Changing a nanobody against a Caulobacter RelE/ParE family toxin

An arginine on one strand of the target, a Caulobacter type II toxin-antitoxin system RelE/ParE family toxin, meets the starting nanobody's CDR3 through a salt bridge, backbone hydrogen bonds and contact with an aromatic ring. Nearby, CDR1 lies against a target loop and CDR2 reaches toward a helix. All structures and binding outcomes here are computed, not measured.

Target: MPPAAVAPQARRELLAASTWISGDSPRAALRLMETFLAAADALGRNPHLGQEQPDIVRPPYRLLRLRGFPYVLAYDPSRNPPVIARVLHGARDLAEALKSL

Starting nanobody: QVQLQESGGGLVQPGGSLRLSCAASGSVVSINSVGWYRQAPGKQREPVAISYGGGDTNYAEPVKGRFTISRDNAQNKVYLQMNSLKPEDTAVYYCWLDPPNSFRGSWGQGTQVTVSS

Folding the sequences together gives this model.
């Protein structure tokens, strides 16, 4: 099972998050990357691992939180492989940020 | 189900210090990440300090070296020690808790910090 693909915007958001964390802890930034890659692998094996949240993002998108970090993935499980569309900080207004999907 | 109560805000002179506290209660099963955010009049809420699962921390550039976030997981409390305060630190400070079972994190009601002579 191939891992979930990473859309260009999600790649930029992940890089921005990693860069920001690395300003205080390069080790934590590496742990973020490892956690993200493990999540992408898990979504490839189980596209429905995340949760539907229709009050935040329209179907078919699902949300998956990254353990140990305040980031949330928005991904499309209907694609093969699934596609991670966004990587957003959970303190943001996610419904507003995800309107464009 | 998680309730957050901030305290420790107030009026302080430039160069002074304050310690903010945030008590989490209710259905606190585990804590993924916690943080402090602030919102000045006419501005958007911005991150100040975050403590991740695993213990690493991050600070916004304007507060590095002056502010320290800490947590007491046994008491479900989060602190922000603010030293060398400047007028630009004037804002409502909010505690934010990122629980593992929700995508809408929990916010406190906020505590006002005013730095003025």
């Amino acid at each position: 099972m191939p891992p979930a693909a990473v859309a260009p915007q999600a790649r930029r958001e992940l890089l921005a998050a990693s860069t920001w964390i690395s300003g205080d802890s390069p080790r934590a930034a590496l742990r973020l990357m490892e956690t993200f890659l493990a999540a992408a692998d898990a979504l490839g094996r189980n596209p429905h691992l995340g949760q539907e949240q229709p009050d935040i993002v329209r179907p078919p998108y699902r949300l998956l939180r990254l353990r140990g970090f305040p980031y949330v993935l928005a991904y499309d499980p209907s694609r093969n492989p699934p596609v991670i569309a966004r990587v957003l900080h959970g303190a943001r207004d996610l419904a507003e940020a995800l309107k464009s999907l | 189900q998680v309730q957050l109560q901030e305290s420790g805000g107030g009026l302080v002179q430039p160069g002074g210090s304050l310690r903010l506290s945030c008590a989490a209660s209710g259905s606190v099963v585990s804590i993924n990440s916690v943080g402090w955010y602030r919102q000045a009049p006419g501005k958007q809420r911005e991150p100040v300090a975050i403590s991740y699962g695993g213990g690493d921390t991050n600070y916004a550039e304007p507060v590095k070296g002056r502010f320290t976030i800490s947590r007491d997981n046994a008491q479900n409390k989060v602190y922000l020690q603010m030293n060398s305060l400047k007028p630009e630190d004037t804002a409502v400070y909010y505690c934010w808790l990122d629980p593992p079972n929700s995508f809408r994190g929990s916010w406190g009601q906020g505590t006002q910090v005013t730095v003025s002579s």

Numbering is sequential along each chain, not by an antibody scheme. Changes are always in the binder, and each design is built on the parent, the best design so far.

The first design is Y59G+P99L. Y59 in CDR2 hydrogen bonds to target D24, and P99 in CDR3 to target R65, both through the binder's backbone. Compared with the parent, predicted binding is about equivalent, and the parent stays. G59 and L99 keep both bonds, probably because neither bond needs a particular side chain.

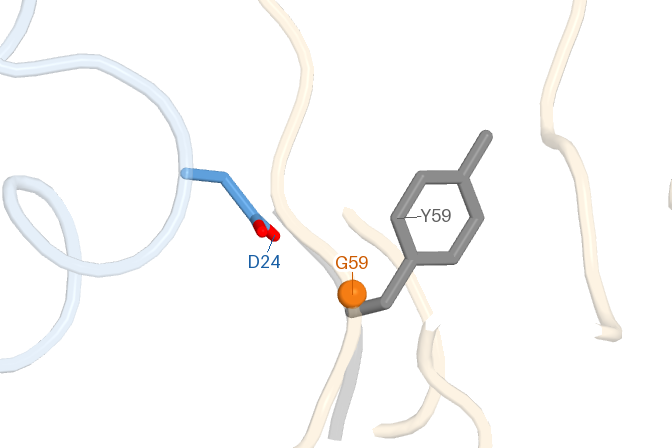
Y59G beside target D24, with the old side chain gray, the new one orange and target residues blue. Throughout, dashed lines are the polar contacts of just the one model drawn; only those that persist from model to model count as bonds in the text.

In S33Q+D98T, S33 of CDR1 and D98 of CDR3 both start against target P70, and D98 also forms a salt bridge with target R65. Once these changes are made, the predicted interaction is badly undermined, and the model cannot place the binder reliably. Threonine cannot supply the charge pair and glutamine may crowd P70, but either change could be responsible.

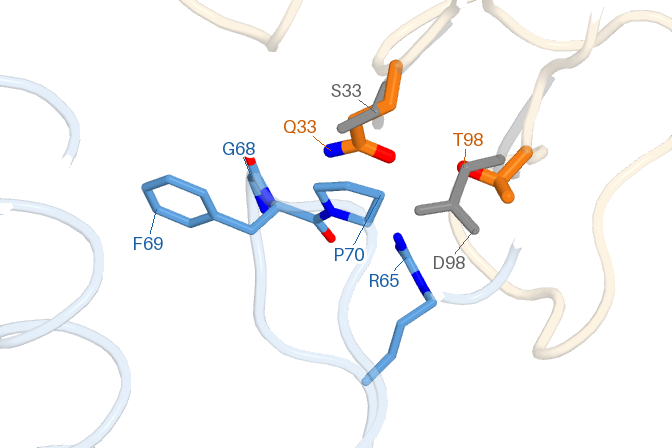
S33Q+D98T with target R65, G68, F69 and P70.

S33D+Y52G+G54A+F103L spans all three CDRs. S33 touches target P70, Y52 covers target I21, F69 and P70, and G54 grazes target R31. F103 lies across target Q51, Q53, L63, L64, R65 and V72. This binder is expected to bind far less tightly, and no dependable pose emerges. Losing both aromatic rings plausibly removes much buried surface, though the four changes cannot be separated.

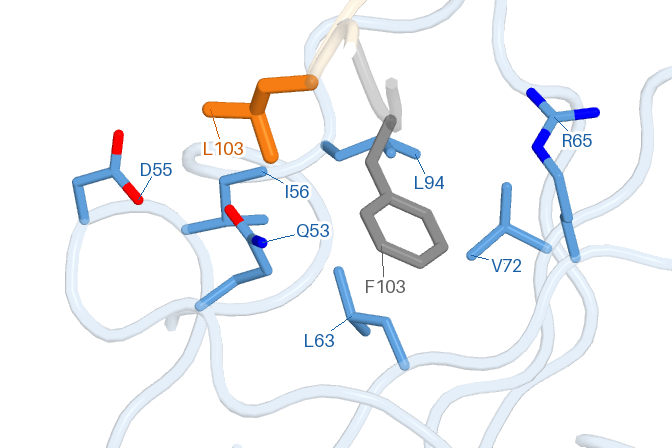
F103L, laid onto the parent's pose, with target Q53, L63, R65 and V72.

With S33A+G53L, the positions involved are S33, against target P70, and G53 in CDR2, which makes a backbone-to-backbone hydrogen bond with target G68. The computed comparison judges binding better, and this becomes the parent. A33 keeps the P70 contact, while L53 rests against G68 in place of the hydrogen bond. Nonpolar cover may suit this glycine and proline loop, enough to offset that loss and the loss of binder Y37's bond to target H89.

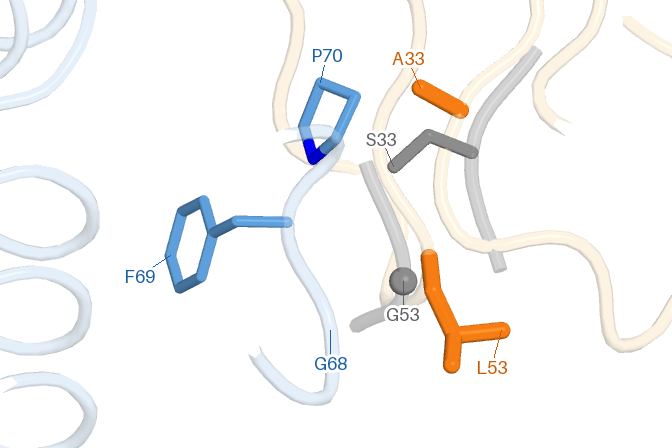
S33A+G53L with target G68, F69 and P70.

V28I alters a CDR1 residue that has no steady contact with the target. Once it is made, the modelled interaction is strengthened, and the change is carried forward. I28 makes no steady contact either, and binder W96 loses its contact with target G90. The contacts do not explain the gain, although an effect on CDR1's shape is possible.

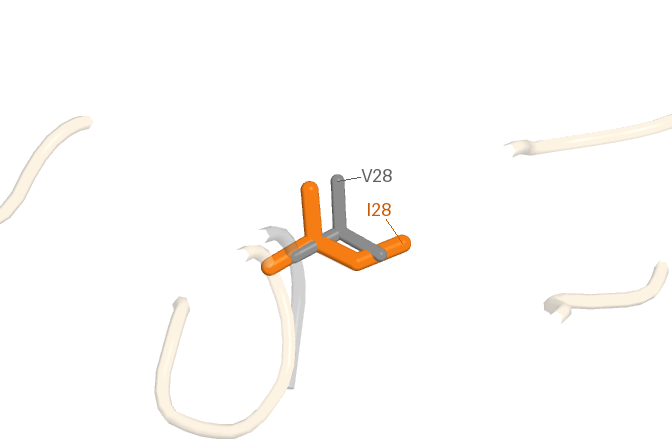
V28I, with no target residue close enough to be drawn.

P100S+R104K falls within CDR3, where P100 brushes target R65 and, in the current parent, R104 leans on target I56. The binder is expected to bind less tightly, so the parent stays. S100 and K104 make much the same contacts as before, while binder N32 loses a hydrogen bond to the backbone of target L66. The cause is unclear from such small differences.

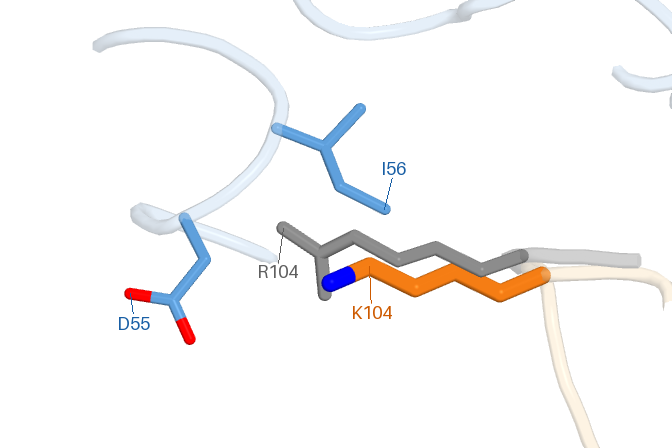
R104K with target D55 and I56.

N58I+Y59R changes neighbours in CDR2. N58 hydrogen bonds to target D24 and the backbone of target W20, and touches W20 and I21, while Y59's backbone bonds to D24. Against the parent, predicted binding is worse. I58 keeps the nonpolar contacts but loses the hydrogen bonds. R59 keeps its backbone bond and adds a salt bridge to D24, but binder K64 loses its own. The new charge pair thus seems merely to replace an old one, leaving the lost bonds uncompensated.

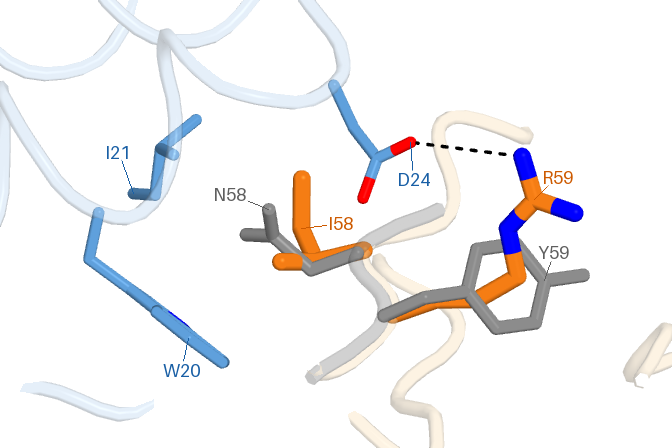
N58I+Y59R with target W20, I21 and D24.

Next comes D56E+S102T+F103N+G105N. Binder D56 hydrogen bonds to target S25, touches A28 and pairs with R27 and R31. S102's backbone bonds to target R65, F103 covers the patch around target L63 and V72, and G105 grazes target G90. After these changes, the computed interaction is weakened. E56 keeps the salt bridges but loses the S25 bond, T102 keeps its bond, and N105 gains one to G90's backbone. N103 bonds to target Q53 and R65 but leaves Q51 and V72. New polar bonds may be poor compensation for lost nonpolar cover.

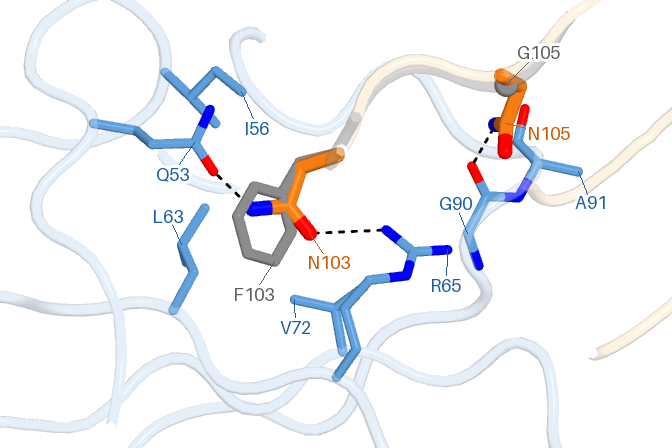
F103N+G105N with target Q53, L63, R65, V72 and G90.

In I31V+P100S+S102T+G105S, binder I31 starts without steady target contact, P100 and G105 lightly touch target R65 and G90 respectively, and S102's backbone bonds to R65. This binder is expected to bind more tightly and becomes the parent. V31, S100 and T102 behave like the residues they replace, while S105 adds a hydrogen bond to G90's backbone. That bond may contribute, but N105 made one too in a losing design, so it guarantees nothing.

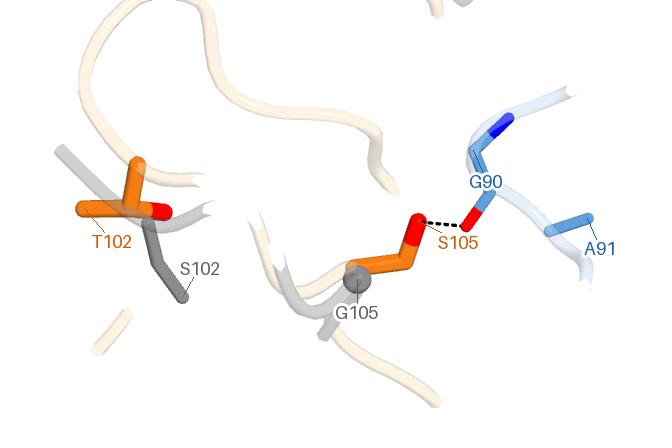
S102T+G105S with target G90 and A91.

V31K+N58S pairs binder V31, which lacks steady target contact, with N58, which hydrogen bonds to target W20 and D24. Set against the parent, its predicted binding is far worse. S58 touches W20 but makes none of those bonds, perhaps because it is too short. K31 finds no steady partner, and neighbouring N32 loses its hold on target G68 and F69. Both CDR1 and CDR2 appear to loosen.

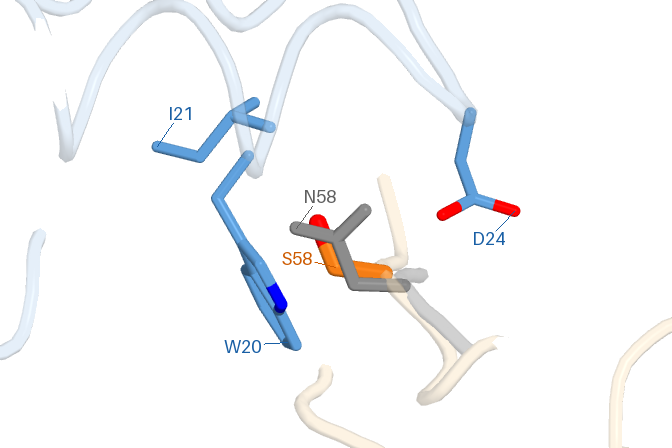
N58S with target W20, I21 and D24.

V31I+L53G+N58S+T102S combines three reversions with the same serine at 58. V31 has no steady contact, L53 rests on target G68, N58 bonds to target W20 and D24, and T102's backbone bonds to target R65. With these in place, the modelled interaction is undermined. I31 and S102 alter no contacts of their own, but G53 only skims G68 and S58 again lacks the hydrogen bonds. The repetition suggests that asparagine's amide matters here.

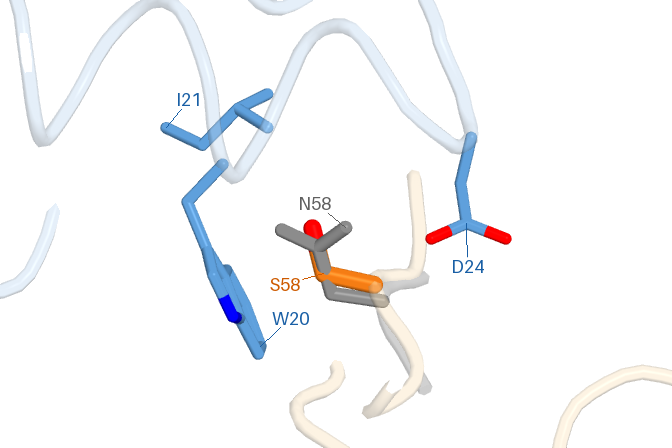
N58S, as part of V31I+L53G+N58S+T102S, with target W20, I21 and D24.

In D56S+Y59M+S100N+F103R, the old D56 engages target S25, A28 and R31, and Y59's backbone bonds to target D24. S100 brushes target R65, and F103 covers the L63 and V72 patch. The binder is expected to bind far less tightly. S56 retains only a hydrogen bond to R31, M59 keeps its bond, and N100 has no steady contact. R103 leaves the patch, and backbone bonding to R65 shifts from binder positions 99 and 102 to 101 and 103. A positive charge beside R65 may displace CDR3, compounding the lost salt bridge at 56.

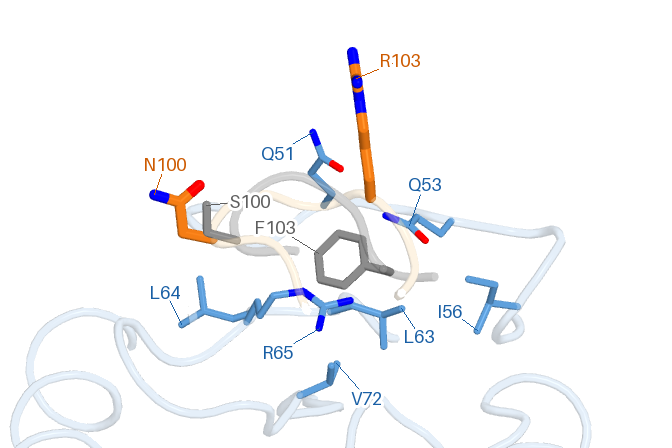
F103R+S100N with target Q51, Q53, L63, R65 and V72.

I28T+L53G+T102S+S105A involves I28, with no steady target contact, L53 against target G68, T102, whose backbone bonds to target R65, and S105, which bonds to target G90's backbone. The computed comparison rates its binding far worse. T28 makes no steady contact and S102 keeps its bond, but G53 and A105 only graze their partners. Binder N32 and P99 also lose bonds to target F69 and R65 respectively. Several small losses probably add up.

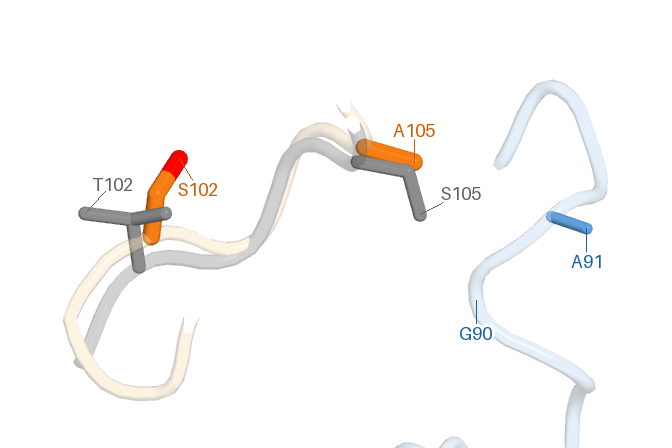
S105A+T102S with target G90 and A91.

For N32S+L53V+R104F+S105D, the parent's N32 touches target G68 and F69 and bonds to their backbone, and L53 lies on G68. R104 skims target D55, I56 and R65, and S105 bonds to target G90. Once the changes are made, the predicted interaction is severely weakened, and the binder's placement is uncertain. Shorter side chains may no longer reach the G68 loop, and aspartate cannot donate a hydrogen bond as serine does, but no single cause is established.

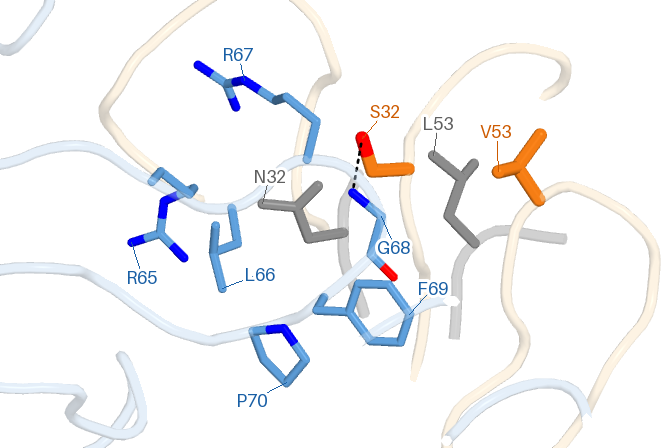
N32S+L53V with the target stretch from R65 to P70.

F103M changes only the residue that covers target Q51, Q53, L63, L64, R65 and V72. With it, the binder is expected to bind about as tightly, and the parent stays. M103 keeps all these partners except L64 and adds a backbone bond to R65. A long, flexible nonpolar side chain can apparently stand in for the ring.

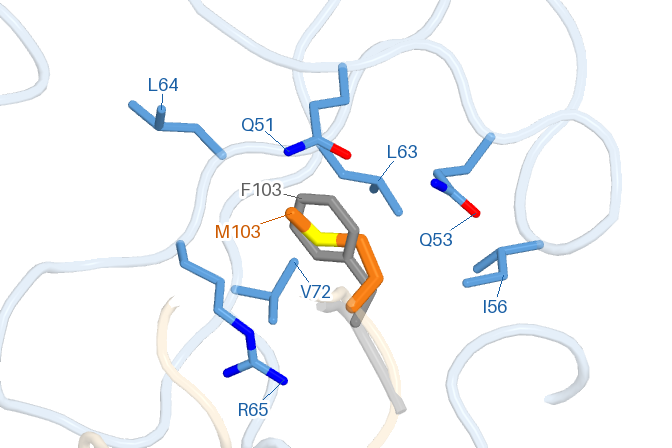
F103M with target Q51, Q53, L63, L64, R65 and V72.

In N32K+N58G+T102V+F103W, N32 starts bonded to target G68 and F69, N58 to target W20 and D24, and T102 to target R65, while F103 covers its usual patch. Predicted binding is judged far worse than the parent's, with no trustworthy pose. Both bonding asparagines are gone and tryptophan may be too bulky, though none of these changes is tested alone.

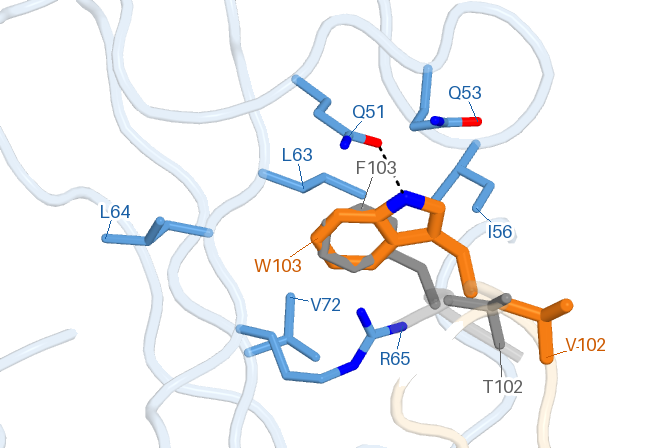
F103W+T102V with target Q53, L63, R65 and V72.

The best design overall carries V28I, I31V, S33A, G53L, P100S, S102T and G105S. It is predicted to bind far better than the starting nanobody, with a confidently modelled interface.

Best design: QVQLQESGGGLVQPGGSLRLSCAASGSIVSVNAVGWYRQAPGKQREPVAISYLGGDTNYAEPVKGRFTISRDNAQNKVYLQMNSLKPEDTAVYYCWLDPSNTFRSSWGQGTQVTVSS

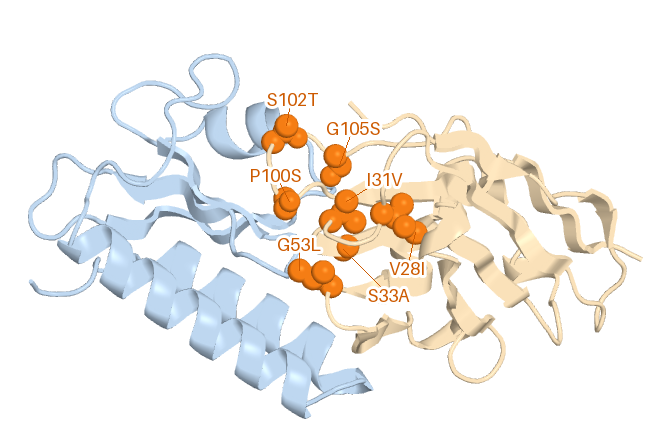
The whole final complex, with the target pale blue, the binder pale orange and side chains that differ from the start as orange spheres.

Around target R65, the predictions favor an acidic partner at binder position 98, backbone bonds from 99 and 102, and phenylalanine or methionine at 103 to cover target L63 and V72. Along the target loop from G68 to P70, they favor asparagine at binder position 32, alanine at 33 together with leucine at 53, and retaining Y52 and W96 against P70. On the helical side, they favor binder N58 for target W20 and D24, binder K64 for D24, and binder D56 for target R31. Binder S105 offers a bond to target G90, and isoleucine is preferred at 28 despite making no steady contact.

The predictions argue against replacing N32 or N58, putting larger polar residues at 33 or polar ones at 103, and giving up the negative charge at 56 or 98. Most of these cautions come from combined changes, so they are less certain than the single-change results at 28 and 103.